The binder covers a patch of the bacterial disulfide bond reductase DsbH made of several loops and one face of a neighbouring helical stretch, where charged side chains mix with aromatic ones. All structures and outcomes here are computed, with each mutation's effect inferred from a predicted interface and never measured.

Target sequence: MKTIISAIMMVMFSMGMNAQNRLENAKKEAMENKELILLSFSGSDWCIPCIKLHKNIIETEDFSKLRSDKIIVYINADFPRNKKNQLSSDIKKENASLADQYNPKGLFPYTLLLDSDGKVVKKWEGLPSENALAFSKEIRDLQQQQTR

Starting binder, 80 residues: ETLREKFEEYQKEYGSSPFTIYNFFQYEIYNNIPEDKREEAFEKLRKKFLKAKENKISEEELFKEMEKFFEKLLKELEKQ

Modelled complex:
């Protein structure tokens, strides 16, 4: 009789209960597609230089092409402070975990470029001095260097 | 509701870590400190967080240090 099927399903269910998260998914995609991971720590409703970074770089066509050309996987670890802008509990926990791991100085904005193993390739503390074109070109150059 | 009680509810959503304590006090500064004084308060808080990481103090010690800092900010506002 097939009682083994039930035991296998329970074991697979327990093993599948290990959390999938945005960083682990990004690492898998980056490894498969030779991408880098851009991890941003921001305060979307209180951090003036974060808002400037978003408008002047993230929302531009130059940056959008990094994503559509599969140069990067983008993760925004946002920490809003207005009650009406709060994220889901799962995202809040993940963002806090990412910050504990990758933002040891507690900086906002803080932007990291990671390889597919999660190793830091480059970091920007505060508002980058580059404009959108230069910022995007630097990331393309780094992606080519890392995936040779 | 005490500041500790607020933090314990906050911690349920963000998990236990030094960053969660730091983020909680950023939230409290945002909601209780006038806008023109927030940037200075945030920078002082960040420096305390950085020192705590360098000195490897416990989460309980970190909370107490940030609590004392925050309560001092509130007292200074009462004098103005």
């Amino acid at each position: 009789m097939k009682t083994i099927i039930s035991a296998i399903m329970m074991v697979m269910f327990s093993m599948g209960m290990n959390a999938q998260n945005r960083l682990e998914n990004a690492k898998k995609e980056a490894m498969e597609n030779k991408e880098l991971i851009l991890l941003s720590f921001s305060g979307s409703d209180w951090c003036i230089p974060c808002i400037k970074l978003h408008k002047n770089i993230i929302e531009t066509e130059d940056f959008s092409k990094l994503r559509s050309d599969k140069i990067i996987v983008y993760i925004n670890a946002d920490f809003p402070r207005n009650k009406k802008n709060q994220l889901s509990s799962d995202i809040k926990k993940e963002n806090a975990s990412l910050a504990d791991q990758y933002n040891p100085k507690g900086l906002f904005p803080y932007t990291l470029l990671l390889d597919s193993d999660g190793k830091v390739v480059k970091k920007w503390e505060g508002l980058p001095s580059e404009n959108a074109l230069a910022f995007s070109k630097e990331i393309r150059d780094l992606q080519q260097q890392q995936t040779r | 509701e005490t500041l500790r009680e607020k933090f314990e509810e906050y911690q349920k959503e963000y998990g236990s870590s030094p960053f969660t304590i730091y983020n909680f006090f950023q939230y409290e500064i945002y909601n209780n400190i006038p806008e023109d004084k927030r940037e200075e308060a945030f920078e002082k808080l960040r420096k305390k967080f950085l020192k705590a990481k360098e000195n490897k103090i416990s989460e309980e010690e970190l909370f107490k240090e940030m609590e004392k800092f925050f309560e001092k900010l509130l007292k200074e506002l009462e004098k103005q």

Each step makes one mutation in the parent sequence, meaning the best design so far.

## Step 1: tyrosine 14 to arginine

Binder Tyr14 sits in helix 1. The starting design cannot be placed reliably on the target, so its contacts are unknown. Applied to this binder, the mutation is predicted to be neutral for binding. The placement stays uncertain with arginine, and the parent is unchanged.

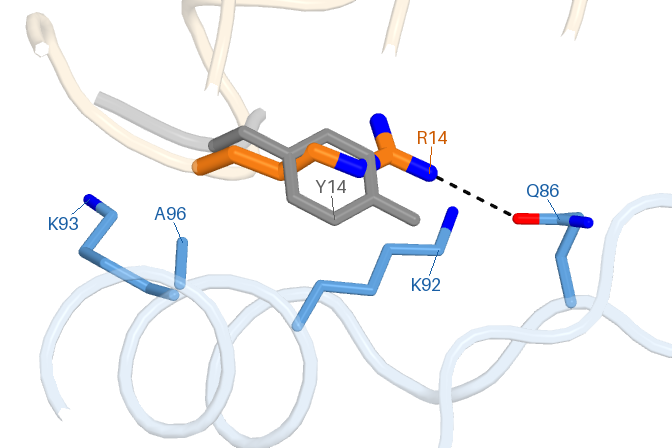
Tyrosine 14 to arginine near target Gln86, Lys92, Lys93 and Ala96, with the old side chain gray, the new one orange and target residues blue. Each close-up shows one of several predicted models, with close polar atoms joined by dashes; a bond that most other predictions lack is treated as absent in the text.

## Step 2: phenylalanine 49 to methionine

Binder Phe49, in helix 3, likewise has no dependable contacts. The change seems to do nothing for predicted binding. A flexible hydrophobic chain settles the binder no better than the ring does, so phenylalanine stays.

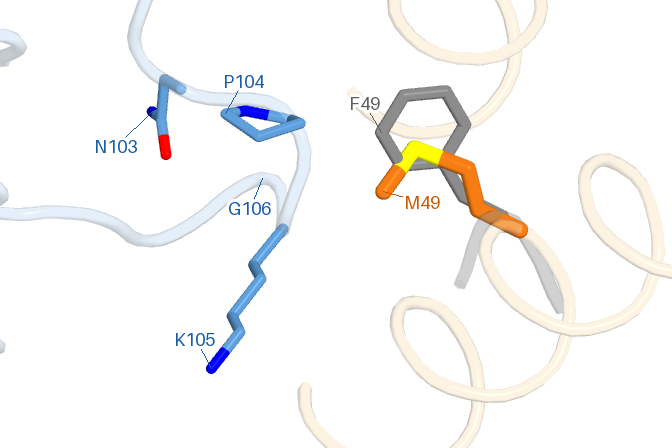
Phenylalanine 49 to methionine, with target Asn103, Pro104, Lys105 and Gly106.

## Step 3: phenylalanine 19 to tyrosine

This adds a hydroxyl to binder Phe19 in helix 2, whose partners are also uncertain. If I had to sum up the prediction in a word, it'd be worse. Neither version docks convincingly, so contacts cannot explain why. The mutation is dropped.

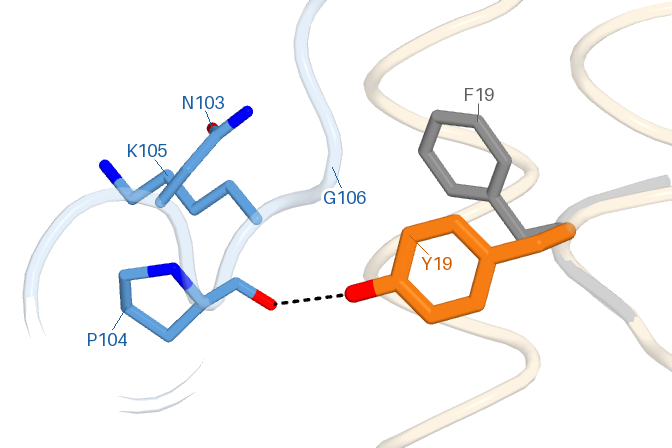
Phenylalanine 19 to tyrosine near target Asn103 to Gly106, with the old binder laid onto the new pose.

## Step 4: phenylalanine 49 to tryptophan

Binder Phe49, still without defined partners, becomes a larger aromatic. Against the parent sequence, predicted binding is far stronger. The binder now has a credible placement, with Trp49 lying against target Pro104, Lys105 and Gly106. Proline and glycine tend to offer a shallow surface, which the broad indole probably covers better than phenylalanine or methionine can. Trp49 is carried forward.

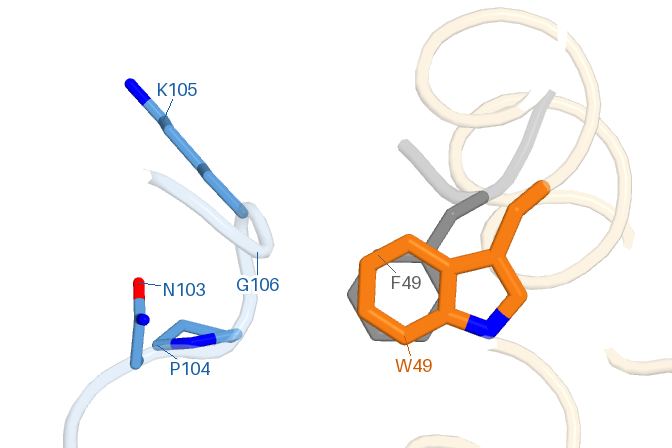
Phenylalanine 49 to tryptophan, with target Asn103, Pro104, Lys105 and Gly106.

## Step 5: tyrosine 27 to aspartate

Binder Tyr27, in helix 2, rests against target Arg81. Under this mutation, predicted affinity moves sharply upward. Asp27 forms a salt bridge with Arg81, and that charge pairing is the likely reason. Elsewhere, the binder gains a backbone hydrogen bond between its Glu13 and target Ser89, while its Ser17 and Phe19 lose hydrogen bonds to target Asp100. Asp27 joins the parent.

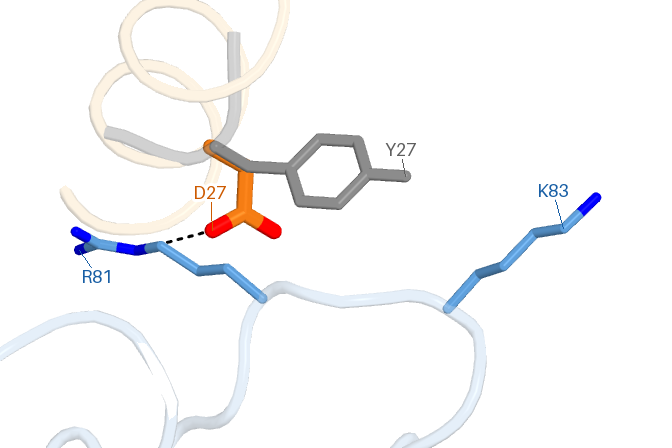
Tyrosine 27 to aspartate, with target Arg81 and Lys83.

## Step 6: glutamine 26 to leucine

Next door in helix 2, binder Gln26 only grazes target Arg81. The mutation is predicted to be beneficial for binding. Leu26 sits properly against the arginine, although the bond between binder Glu13 and target Ser89 disappears. Arginine has a hydrocarbon stem and a flat face, which leucine's shape plausibly suits. The parent now carries Leu26, Asp27 and Trp49.

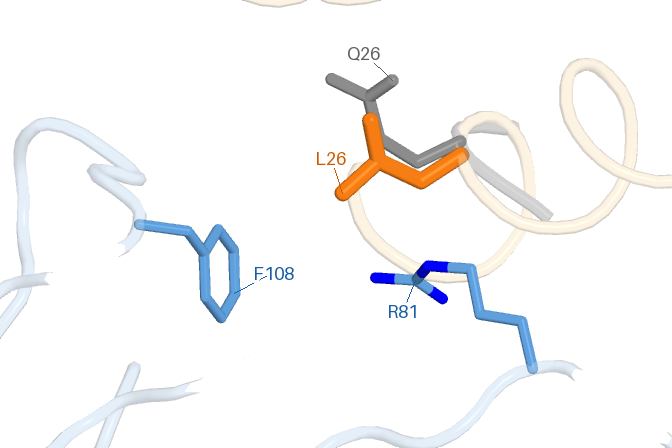
Glutamine 26 to leucine, with target Arg81 and Phe108.

## Step 7: tyrosine 30 to glutamine

Binder Tyr30, further along helix 2, touches both Trp46 and Arg81 of the target. The change seems to hurt predicted binding. Gln30 hydrogen-bonds to Arg81 but leaves the tryptophan, and binder Asn23 and Leu26 lose their hold on Arg81. The new bond and a few gains elsewhere apparently cannot replace a ring spanning both residues. Tyr30 stays.

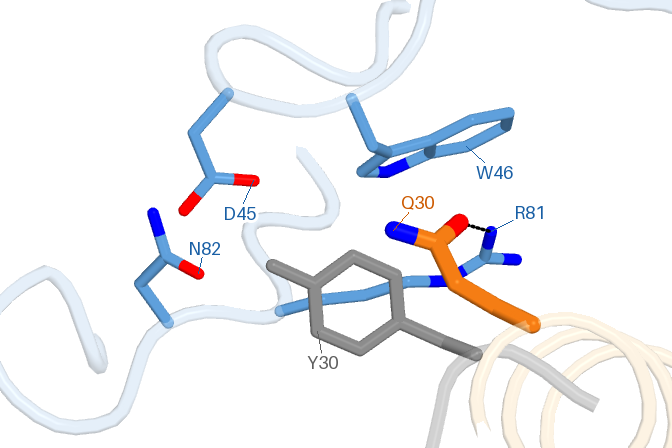
Tyrosine 30 to glutamine, with target Asp45, Trp46, Arg81 and Asn82.

## Step 8: glutamate 13 to aspartate

Binder Glu13, in helix 1, makes a salt bridge with target Lys92. In a word, the prediction is neutral. Asp13 keeps the bridge, nestles against that lysine, and adds a hydrogen bond to target Ser89 and a backbone one with Lys93. Either acid seems adequate, and extra contacts need not mean a better design. The parent keeps Glu13.

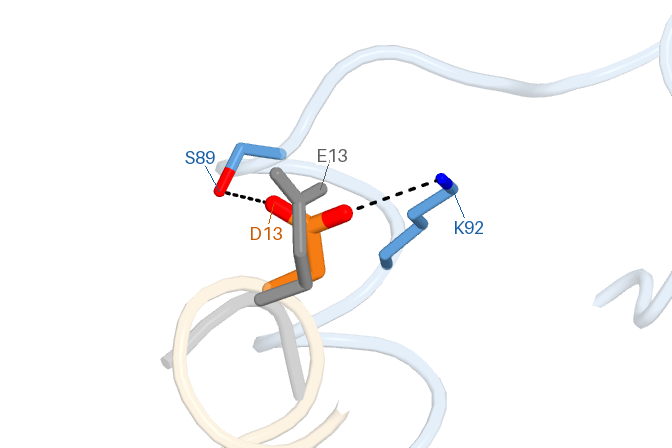
Glutamate 13 to aspartate, with target Ser89 and Lys92.

## Step 9: tyrosine 30 to aspartate

This puts an acid in place of the binder ring that spans target Trp46 and Arg81. Compared with the parent, modelled binding is weaker. Asp30 touches Arg81 without forming a salt bridge, and binder Asn23 slips off target Phe79. Glutamine and aspartate both give up the target tryptophan, which suggests that this contact matters. The mutation is discarded.

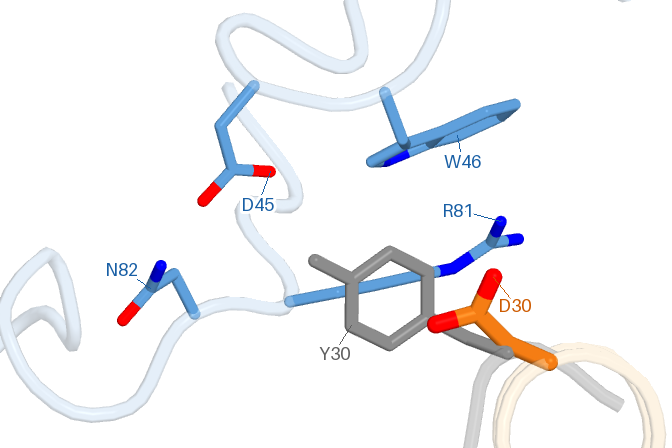
Tyrosine 30 to aspartate, with target Asp45, Trp46, Arg81 and Asn82.

## Step 10: leucine 50 to glutamine

Binder Leu50, in helix 3, leans on target Lys105. With glutamine there, predicted affinity does not appreciably move. Gln50 leans on the same lysine, and binder Arg46 adds contact with target Lys105 and Gly106. The position is probably exposed enough to take a polar side chain. The parent is unchanged.

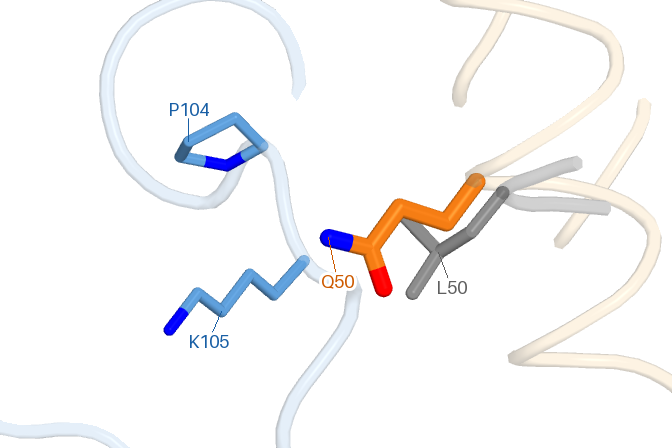
Leucine 50 to glutamine, with target Pro104 and Lys105.

## Step 11: tyrosine 14 to valine

In the current parent, binder Tyr14 lies against target Lys92 and Ala96. Valine is predicted to be neutral for binding. It touches target Lys92 and Lys93, while binder Phe19 picks up Ala96. The ring looks dispensable, but nothing is gained, so it stays.

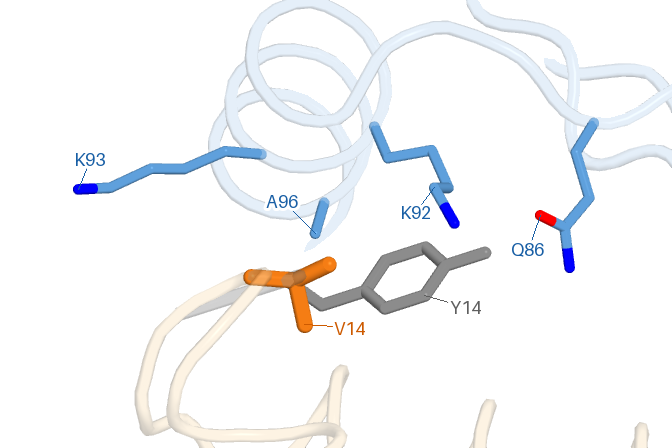
Tyrosine 14 to valine, with target Gln86, Lys92, Lys93 and Ala96.

## Step 12: phenylalanine 42 to leucine

Binder Phe42, in helix 3, meets target Trp46. This change seems to hurt in the prediction. Leu42 has no consistent contact with the target, presumably because it lacks the ring's reach and flat face. As at binder position 30, leaving that tryptophan goes with a poorer result. Phe42 is retained.

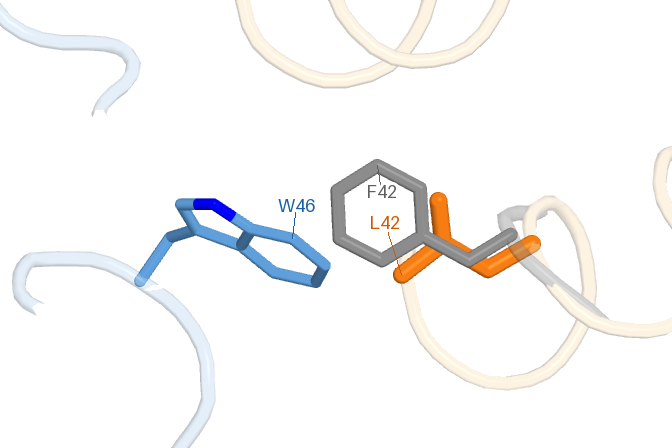
Phenylalanine 42 to leucine, with target Trp46.

## Step 13: tyrosine 14 to serine

Binder Tyr14, on target Lys92 and Ala96, now becomes small and polar. My one-word summary of the prediction is neutral. Ser14 only brushes target Lys92, Lys93 and Ala96, and binder Glu13 loses its salt bridge while gaining a backbone bond to target Ser89. This part of helix 1 appears to bear little load. The parent stands.

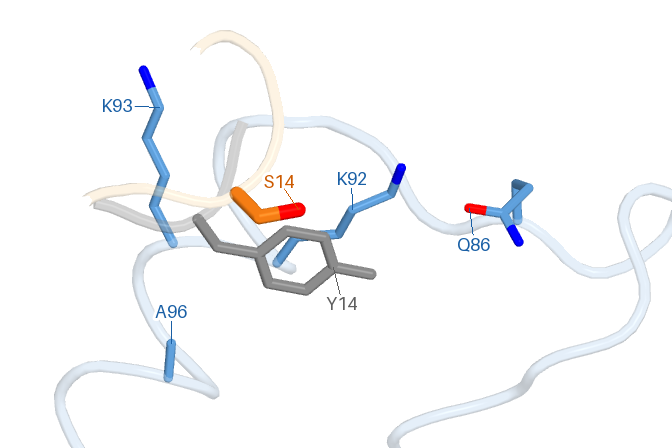
Tyrosine 14 to serine, with target Gln86, Lys92, Lys93 and Ala96.

## Step 14: arginine 46 to tyrosine

The binder's Arg46, in helix 3, hydrogen-bonds to the backbone of target Lys105 and touches Leu107. Versus the parent sequence, predicted binding is much weaker. Tyr46 keeps the leucine contact but loses the bond, and binder Trp49 comes away from target Pro104 and Lys105. The long arginine probably ties down the loop that the tryptophan covers. Arg46 stays.

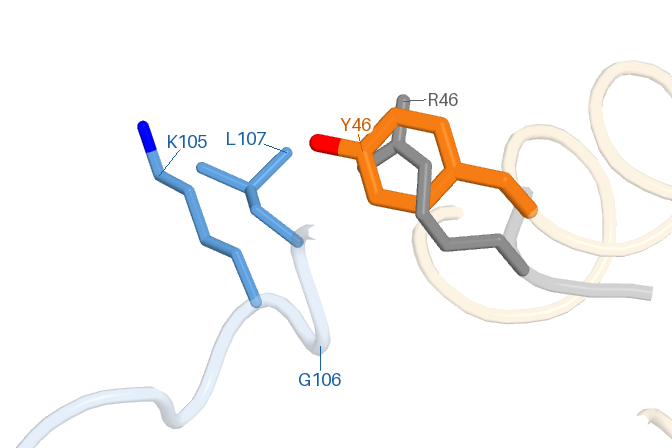
Arginine 46 to tyrosine, with target Lys105, Gly106 and Leu107.

## Step 15: aspartate 27 to tryptophan

Binder Asp27 holds the salt bridge to target Arg81. Under this mutation, computed affinity moves steeply downward. Trp27 lies against the arginine, as tyrosine did, but the charge pair is gone and binder Leu26 loses its own contact there. The bulky ring may also crowd its neighbour. It is not kept.

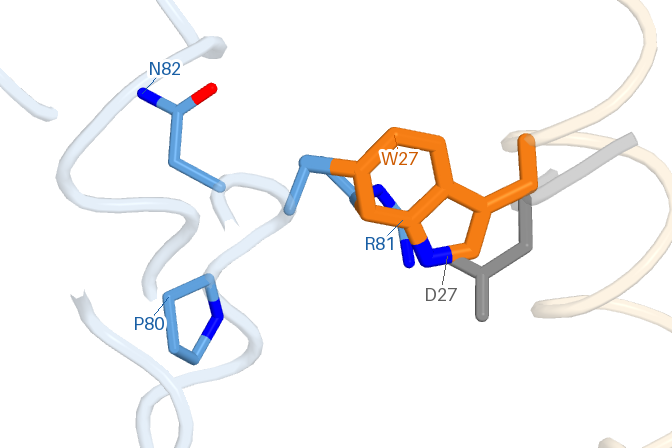
Aspartate 27 to tryptophan, with target Pro80, Arg81 and Asn82.

## Step 16: lysine 53 to leucine

Binder Lys53, in helix 3, hydrogen-bonds to the backbone of target Pro104. The mutation is predicted to be detrimental to binding. Leu53 cannot donate that bond and only skims target Pro104 and Lys105. Binder Trp49 trades its packing against the proline for a hydrogen bond to its backbone, while binder Arg46 lets go of target Lys105 and Leu107. These helix 3 contacts seem to depend on one another, and Lys53 remains.

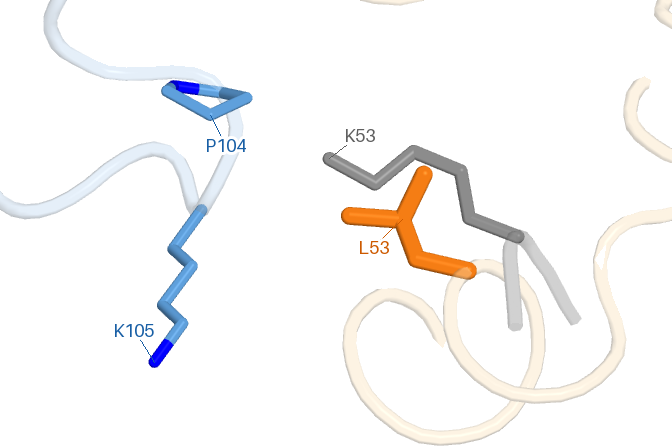
Lysine 53 to leucine, with target Pro104 and Lys105.

## Step 17: leucine 26 to valine

Binder Leu26, nestled against target Arg81, gives way to a shorter hydrophobic residue. The change seems to hurt predicted binding a great deal. Val26 still touches Arg81 and nothing else changes, so the contacts do not explain the drop. Valine's shorter reach or lower helix propensity could be responsible. Leu26 stays.

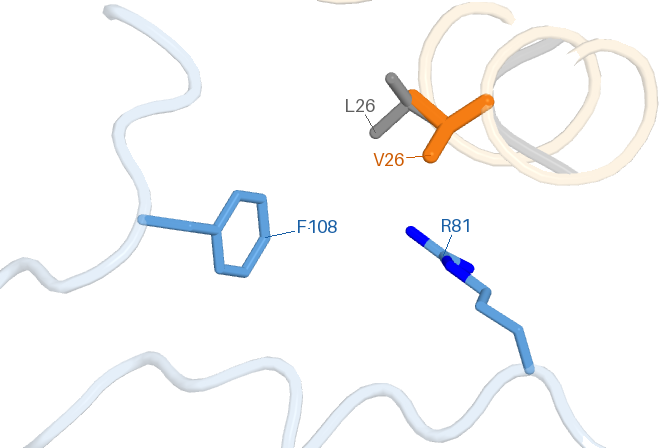
Leucine 26 to valine, with target Arg81 and Phe108.

## Step 18: aspartate 27 to lysine

This reverses the charge of binder Asp27, the salt-bridge partner of target Arg81. Summed up in a word, the prediction is worse. Lys27 touches the arginine but cannot pair with it, and binder Ser17 and Phe19 no longer pack against target Asp100. The penalty is smaller than tryptophan's, so charge is probably not the whole story. The parent keeps Asp27.

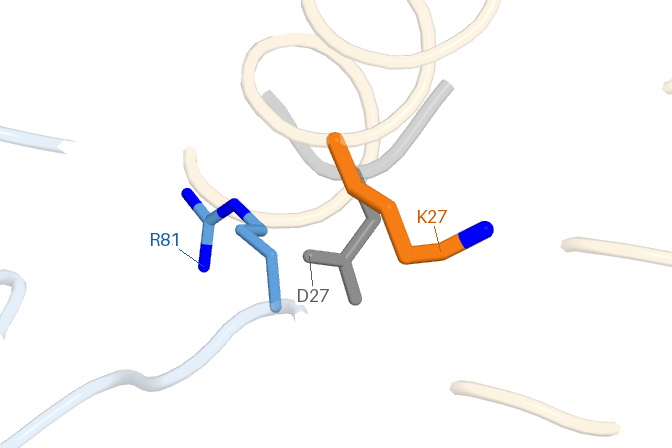
Aspartate 27 to lysine, with target Arg81.

## Step 19: proline 18 to tyrosine

Binder Pro18, at the start of helix 2, makes only glancing contact with target Asp100. Against the parent, predicted binding is about equivalent. Tyr18 is just as loosely engaged, so its extra bulk apparently finds nothing to cover. Pro18 is retained.

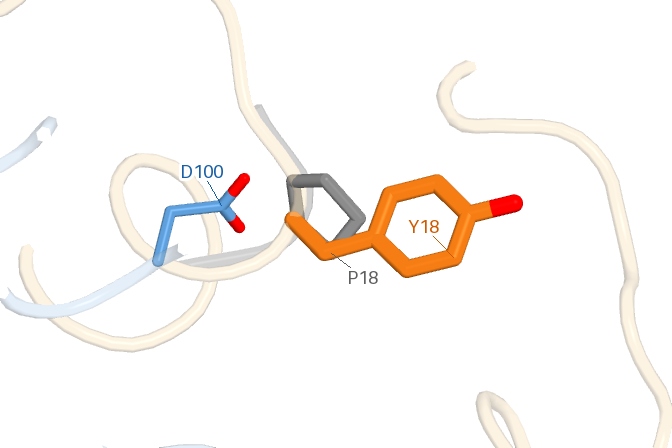
Proline 18 to tyrosine, with target Asp100.

## What this target wants

The best design combines phenylalanine 49 to tryptophan, tyrosine 27 to aspartate and glutamine 26 to leucine. It is predicted to bind far better than the start, with a confidently modelled interface.

Final binder: ETLREKFEEYQKEYGSSPFTIYNFFLDEIYNNIPEDKREEAFEKLRKKWLKAKENKISEEELFKEMEKFFEKLLKELEKQ

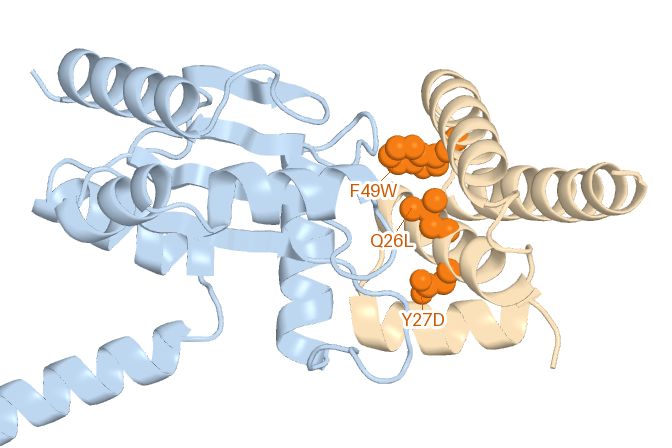
The whole final complex, with the target pale blue, the binder pale orange and side chains that differ from the start as orange spheres.

On the target loop from Pro104 to Leu107, the predictions favor a broad tryptophan at binder position 49, flanked by long hydrogen-bond donors, Arg46 and Lys53, that reach the target backbone. Around target Arg81, they favor aspartate at binder position 27 for charge and leucine at 26 for shape. At target Trp46, they favor aromatic rings at binder positions 30 and 42.

In the final model, binder Phe19 also nestles among target Phe79, Ala99, Asp100 and Phe108, Tyr22 bonds to the backbone of target Gly106, and Asn23 bonds to target Arg81. None of these is varied once the binder has a reliable placement, so their importance is less certain. Binder positions 13, 14, 18 and 50 tolerate the substitutions tried.

The predictions argue against a bulky ring or positive charge at binder position 27, valine at 26, giving up the rings at 30 or 42, and replacing the donors at 46 and 53 with side chains that lose their bonds to the target backbone.